The target is a 2'-5' RNA ligase family protein from Chloroflexota: MQALVSTFPKPFEDQILALWQDLKEKFGSRYIENTTVPHFTWHICDSYDLKAVTPLLEKIATEVEPFEIFVEDVGSFISQAPVVYLKIKPNPPLVKLHSRLWLELLPYAHEPNMLYSPGMWRPHITLALQDLSTEQLEAVLTYVGGQKISWRITIDQFSIFQQDANVSSTLLCHFLFGQGKIY

The starting design is a 72-residue minibinder: QSLEELLKELDEEIDDAFKDDPDDRKFFKHLLRKLYEYAKKNNDGSEESRREMRQLFLDFIRGWMEIEDEQK

Computed backbone of the complex, before any changes:
């Protein structure tokens, strides 16, 4: 599985890591630590044609200026297990970049996850998945909601993210907005 | 409905929705045309292929329209 993600600047990264730690200590929820670093996800697929995708993402990043996102409220949904997340409020630069990424990645992404299509995408920061019981959900929502999270975060990069079956997730390539830098 | 007729309808909806936002109107029209070119290249003539390409168009517009409604 490969994905395109953005991470957060230090004050907010540290606050999300503290939330991860709180949920681990209070509710035993730790599966999110397998994702290594707090992030939100633009796009997911089985694999990218990295030879084509790398220069494409560099070009896109060069043409994008840093912009703000607004993180407010906690949400949840139930699939096989409860998922708890922070909501990212849609705004024009976020939506425009997402739509561009979806369309331009279409030729180079094998088996894209359709939940990340323009019509299905719900931008969010996952806090817990896989290891919450239904009985814990209301208490977790109350705890996170009680933090009264309302953040304005500047986003200035995205990265290729890879999850291997037996290894924690890794960030492969990093692209700075306005610069198009690759690592 | 043909992909060309769908493109024309969605192009007109972008004109109406972004009547007062010319930069956004141009941006979304550009993306719609890129999606149309992709759909043309990947349409193998089968009924399934045509249905899949139409869903890509509708999904593209639905996402944009739903986010616009939430901001109101």
């Amino acid at each position: 599985m490969q994905a395109l993600v953005s991470t957060f600047p230090k004050p907010f990264e540290d606050q999300i890591l503290a939330l991860w730690q709180d949920l681990k200590e209070k509710f035993g929820s730790r599966y999110i630590e397998n994702t290594t670093v707090p992030h939100f996800t633009w796009h997911i697929c089985d694999s990218y044609d990295l030879k084509a995708v790398t220069p494409l993402l560099e070009k896109i990043a060069t043409e994008v200026e840093p912009f703000e996102i607004f993180v407010e409220d906690v949400g949840s949904f139930i699939s096989q297990a409860p998922v708890v997340y922070l909501k990212i409020k849609p705004n024009p630069p976020l939506v425009k970049l997402h739509s561009r990424l979806w369309l331009e990645l279409l030729p180079y992404a094998h088996e894209p996850n359709m939940l990340y299509s323009p019509g299905m995408w719900r931008p969010h920061i996952t806090l817990a998945l896989q290891d919450l019981s239904t009985e814990q959900l209301e208490a977790v929502l109350t705890y996170v909601g009680g933090q009264k999270i309302s953040w304005r975060i500047t986003i200035d990069q995205f990265s290729i993210f890879q999850q291997d079956a037996n290894v924690s997730s890794t960030l492969l390539c990093h692209f700075l907005f306005g610069q198009g830098k690759i690592y | 409905q043909s992909l060309e007729e769908l493109l024309k309808e969605l192009d007109e909806e972008i004109d109406d929705a972004f009547k007062d936002d010319p930069d956004d109107r141009k941006f979304f029209k550009h993306l719609l045309r890129k999606l149309y070119e992709y759909a043309k290249k990947n349409n193998d003539g089968s009924e399934e292929s045509r249905r899949e390409m139409r869903q890509l168009f509708l999904d593209f517009i639905r996402g944009w329209m739903e986010i616009e409604d939430e901001q109101k």

The binder's second helix lies along a target helix, from Lys96 to the loop at Pro107, mixing hydrophobic contacts with salt bridges. Its third helix reaches the target's Pro90, Val95 and Ser117–Gly119 loop. All structures and outcomes here are computed predictions, untested by experiment. Mutations always refer to the binder, and the working design is the best one so far.

Could you tell me whether p.Tyr38Phe/p.Glu70Arg improves predicted affinity? Tyr38 rests on the target's Leu106 and Pro107, and Glu70 grazes its Pro90.

Result: No, predicted affinity drops. Phe38 keeps the same partners. Arg70 settles against Pro90 but sits near the target's Arg122, and that repulsion may outweigh a new salt bridge from binder Glu66 to Arg122.

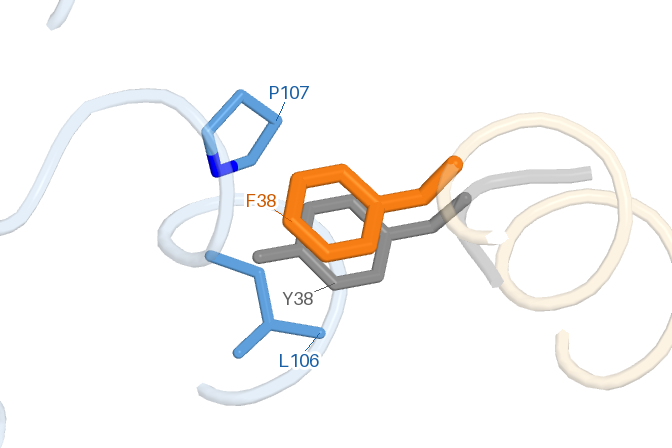
Binder p.Tyr38Phe beside Leu106 and Pro107, with the old side chain gray, the new one orange and target residues blue. The close-ups each come from a single predicted structure, whose polar contacts are dashed; some don't hold up in repeat predictions, and the text doesn't count them.

Does modelled binding survive p.Asp24Glu/p.Asp59Glu intact? Asp24 forms a salt bridge with the target's Lys96, while Asp59 hydrogen-bonds to its Ser117 and Gly119 and touches Pro118.

Result: No, it is predicted to weaken sharply, and the binder has no reliable placement. Both charges are preserved, so the extra side-chain length may spoil the geometry at either site.

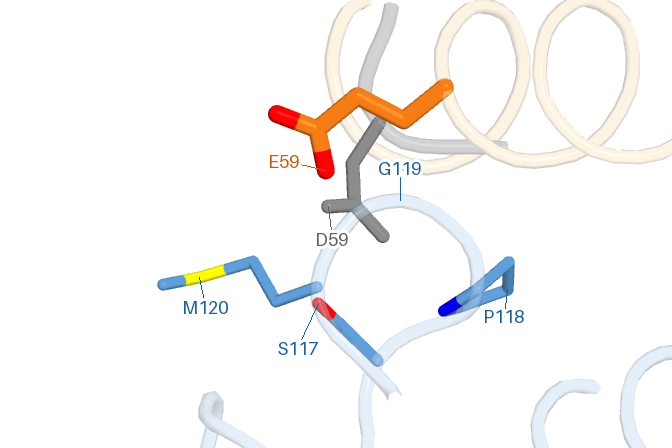
p.Asp59Glu beside target Ser117, Pro118, Gly119 and Met120.

I'm curious whether p.Ser2Thr/p.Ser49Asp leaves the target bound more firmly in the model. Neither Ser2, in a loop, nor Ser49, in the third helix, steadily touches the target.

Result: No, far less firmly, and the predicted placement is uncertain. The contacts do not explain this.

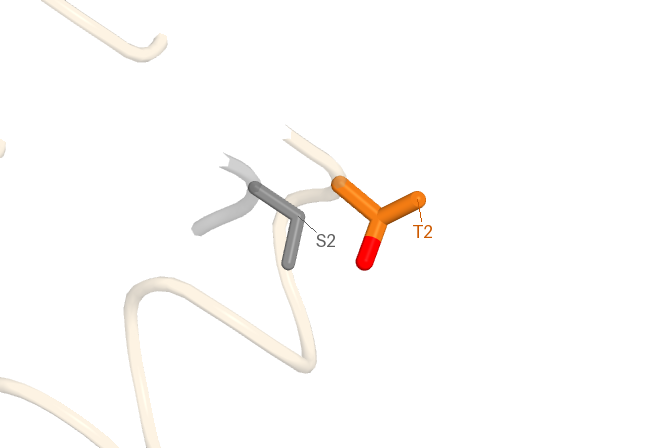
p.Ser2Thr laid onto the earlier design's pose, with no target residue close enough to draw.

Is p.Tyr38Trp/p.Asp59Glu worth pursuing for predicted binding? Tyr38 covers the target's Leu106 and Pro107, and Asp59 holds its Ser117–Gly119 loop.

Result: No, it is predicted to bind far worse, with no dependable pose. Both designs carrying Glu59 fare badly, which casts suspicion on the longer acid without isolating it.

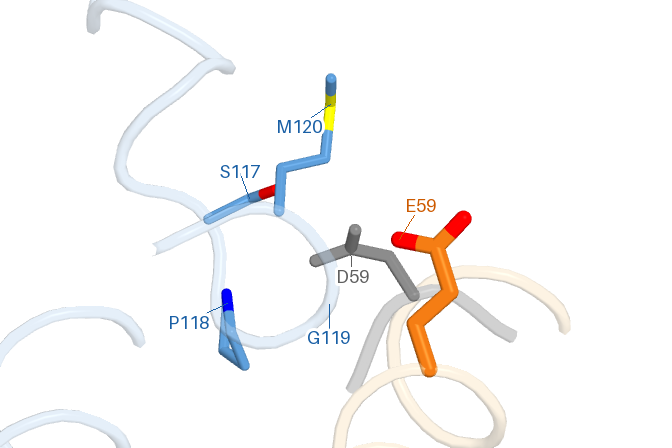
p.Asp59Glu near the target's Ser117, Pro118, Gly119 and Met120.

What would you expect from p.Gly63Gln/p.Ile67Tyr? Gly63 skims the target's Pro118 and Gly119, and Ile67 sits against its Pro90 and Val95.

Result: Expect weaker binding, likely, with an uncertain pose. Both replacements are larger and may crowd the third helix away from the target.

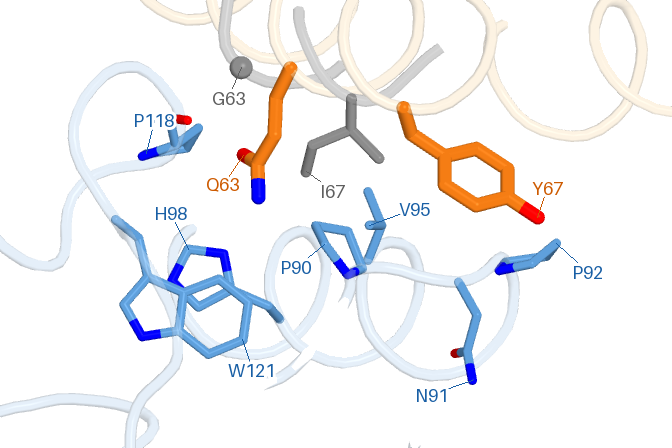
p.Gly63Gln/p.Ile67Tyr among target Pro90, Asn91, Pro92, Val95, His98, Pro118 and Trp121.

Could you tell me whether p.Phe27Met/p.Leu31Ser improves predicted affinity? In the second helix, Phe27 leans on the target's Lys96, and Leu31 on its Ser99, Arg100 and Leu103.

Result: No, predicted affinity drops steeply, and no trustworthy pose emerges. Small, polar serine probably cannot fill leucine's central place, though losing the ring at 27 may contribute.

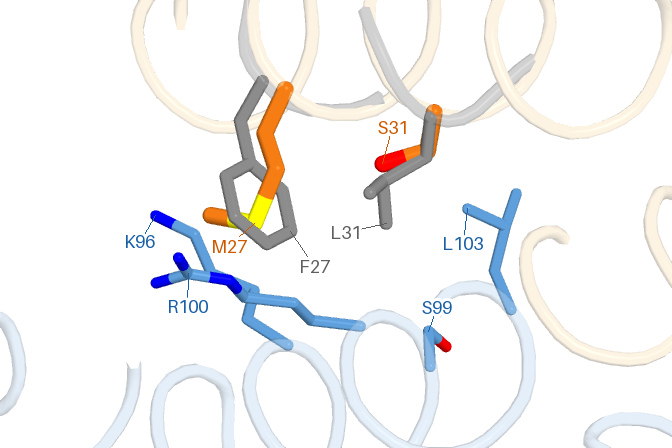
p.Phe27Met/p.Leu31Ser laid onto the earlier design's pose, beside target Lys96, Ser99, Arg100 and Leu103.

Does modelled binding survive p.Asp24Ser/p.Tyr38Phe intact? Asp24 pairs with the target's Lys96, and Tyr38 meets its Leu106 and Pro107.

Result: No, it is predicted to weaken greatly, leaving the placement unresolved. Serine cannot form the salt bridge, a plausible cause, although Phe38 may share responsibility.

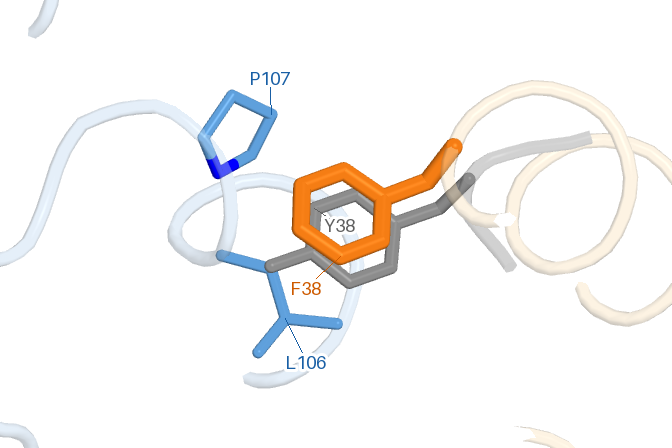
p.Tyr38Phe next to target Leu106 and Pro107.

I'm curious whether p.Phe28Gln/p.Ile67Ser leaves the target bound more firmly in the model. Phe28 lies against the target's Lys96, and Ile67 against its Pro90 and Val95.

Result: No, far less firmly, with no convincing predicted pose. Both mutations replace hydrophobic side chains with polar ones, probably giving up cover for the prolines' neighbourhood and lysine's hydrocarbon stem.

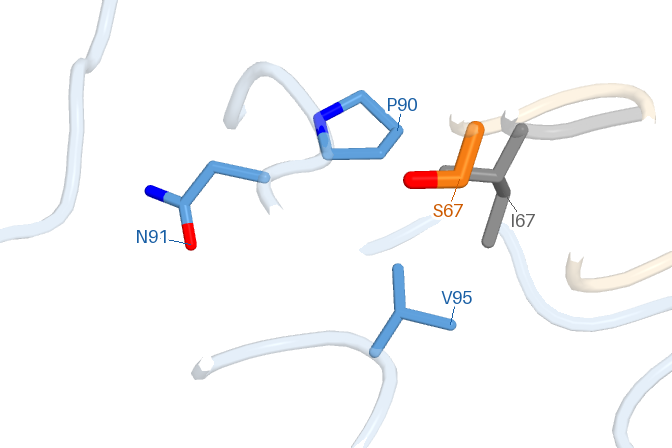
p.Ile67Ser beside target Pro90, Asn91 and Val95.

Is p.Tyr38Phe/p.Gly63Lys worth pursuing for predicted binding? Tyr38 contacts the target's Leu106 and Pro107, while Gly63 passes close to its Pro118 and Gly119.

Result: No, it is predicted to bind far worse, and its position is unclear. Lysine may not fit where glycine did. However, every design with Phe38 loses ground, so the missing hydroxyl could also matter.

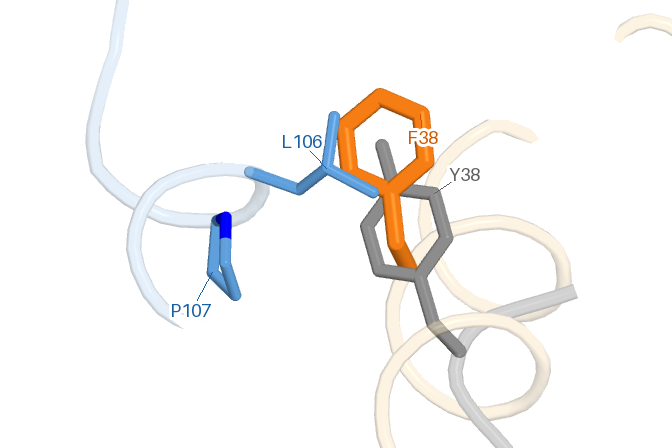
p.Tyr38Phe against the target's Leu106 and Pro107.

What would you expect from p.Trp64Met? Trp64, in the third helix, has no consistent contact with the target.

Result: Expect much stronger binding, probably, and this becomes the working design. Met64 makes no consistent contact here either, but binder Glu70 now rests on the target's Pro90. The contacts hardly explain so large a gain; perhaps slimmer, flexible methionine lets the helix seat better.

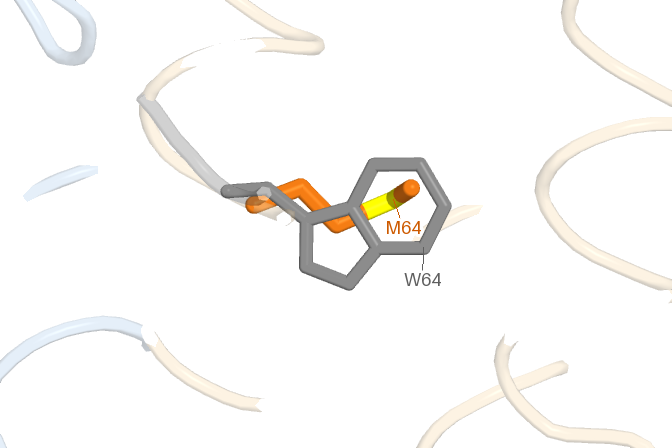
p.Trp64Met, with no target residue near enough to draw.

Could you tell me whether p.Phe27Gln/p.Glu70Asp improves predicted affinity? In the working design, Phe27 touches the target's Lys96, while Glu70 lies against its Lys89 and Pro90, forming a salt bridge with the lysine.

Result: No, predicted affinity drops sharply. Gln27 only brushes Arg100 and Asp70 only brushes Pro90, although binder Asp59 gains contact with Gly119. Losing the ring and shortening the acid probably both cost something.

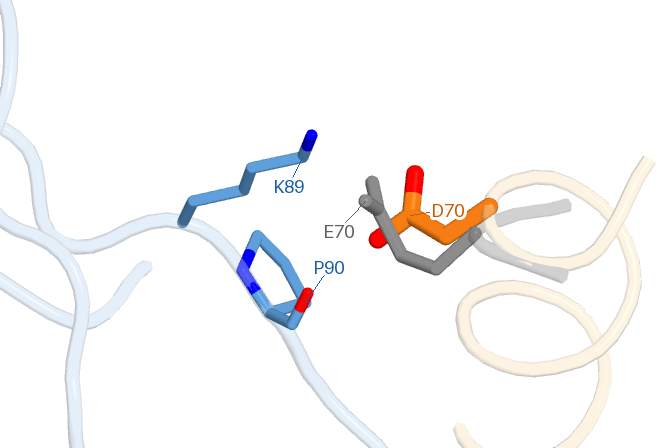
p.Glu70Asp beside target Lys89 and Pro90.

Does modelled binding survive p.Leu35Glu intact? Leu35, in the second helix, sits against the target's Leu103.

Result: No, it is predicted to weaken drastically, and the pose becomes unreliable. This lone mutation puts a charge against a hydrophobic patch, where shedding its surrounding water is likely to be costly.

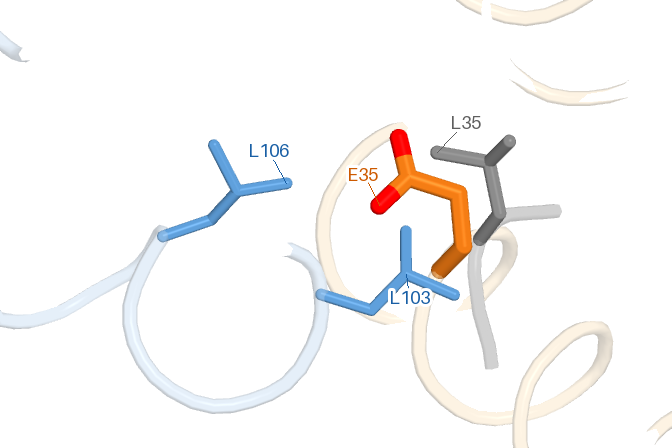
p.Leu35Glu beside target Leu103 and Leu106.

I'm curious whether p.Lys34Ile/p.Phe60Ile leaves the target bound more firmly in the model. Lys34, salt-bridged to the target's Glu104 at the start, now only grazes it, and Phe60 touches the target's Leu103.

Result: Yes, more firmly by prediction, and both mutations join Met64 in the working design. Ile34 meets Leu103 and Glu104, and Ile60 meets Ser99, Leu103 and Pro118. Binder Leu56 now reaches Trp102, Leu103 and Pro118. Meanwhile, binder Asp59 loses its Ser117 hydrogen bond and its backbone-to-backbone bond with Gly119, and Asp24 stops nestling against Lys96. A closer hydrophobic fit around Leu103 seems to outweigh these losses, though neither mutation can be credited alone.

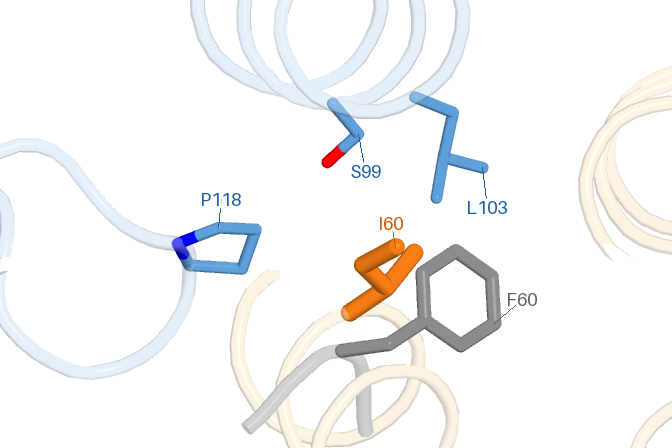
p.Phe60Ile beside target Ser99, Leu103 and Pro118.

Is p.Leu35Val/p.Gly63Ala worth pursuing for predicted binding? Leu35 rests on the target's Leu103, and Gly63 now lightly touches its Val95.

Result: No, it is predicted to bind far worse. Val35 still meets Leu103, Ala63 skims Val95 and Ser99, and binder Phe27 gains contact with Arg100. These contacts do not account for the drop. Valine is shorter and less suited to helices, and even a methyl group at 63 might crowd the interface.

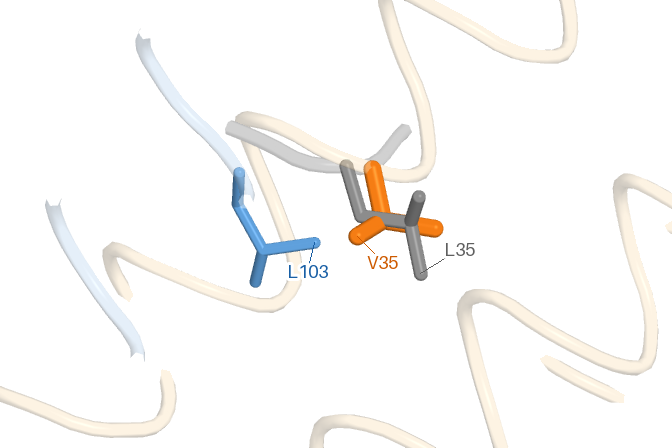
p.Leu35Val beside target Leu103.

What would you expect from p.Tyr38Trp? Tyr38 still lies over the target's Leu106 and Pro107.

Result: Expect roughly unchanged binding, so the working design keeps Tyr38. Trp38 touches the same residues, suggesting room for a larger ring but no reward for it. This points toward Glu59 in the earlier p.Tyr38Trp/p.Asp59Glu design, though the background has since changed.

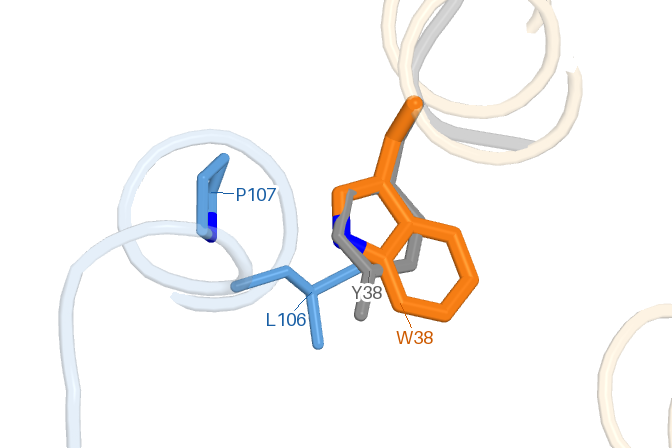
p.Tyr38Trp beside target Leu106 and Pro107.

The best design overall carries p.Lys34Ile/p.Phe60Ile/p.Trp64Met and is predicted to bind far better than the start, with a confidently modelled interface: QSLEELLKELDEEIDDAFKDDPDDRKFFKHLLRILYEYAKKNNDGSEESRREMRQLFLDIIRGMMEIEDEQK

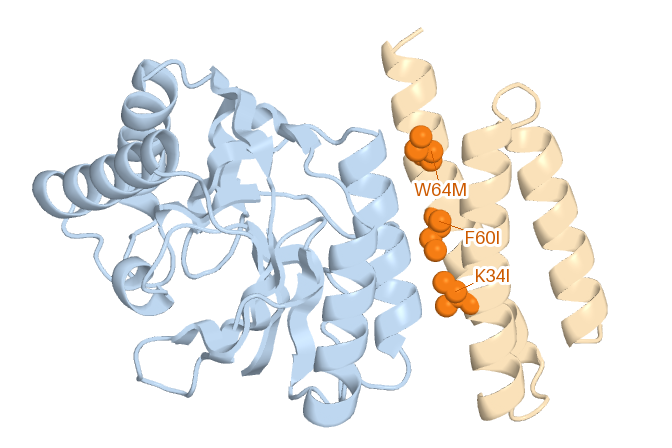
The whole final complex, with the target pale blue, the binder pale orange and side chains that differ from the start as orange spheres.

The predictions favor a hydrophobic ring around the target's Leu103, made of binder Leu31, Ile34, Leu35, Leu56 and Ile60. At the edge by Leu106 and Pro107, position 38 accepts tyrosine or tryptophan. The target's Lys96 appears to suit Asp24 for its charge and Phe27 and Phe28 for its stem. In the third helix, methionine is strongly preferred to tryptophan at 64, and in the final model it touches the target's Pro92 and Lys96. Ile67 covers the target's Pro90–Pro92 and Val95, while Asp59 lies against its Pro118 and Gly119.

The clearest thing to avoid is an acidic side chain at 35. With less certainty, because these mutations came in pairs, the predictions also disfavor polar replacements at 27, 28, 31 and 67, valine at 35, phenylalanine at 38, anything larger than glycine at 63, and replacing Asp24, Asp59 or Glu70.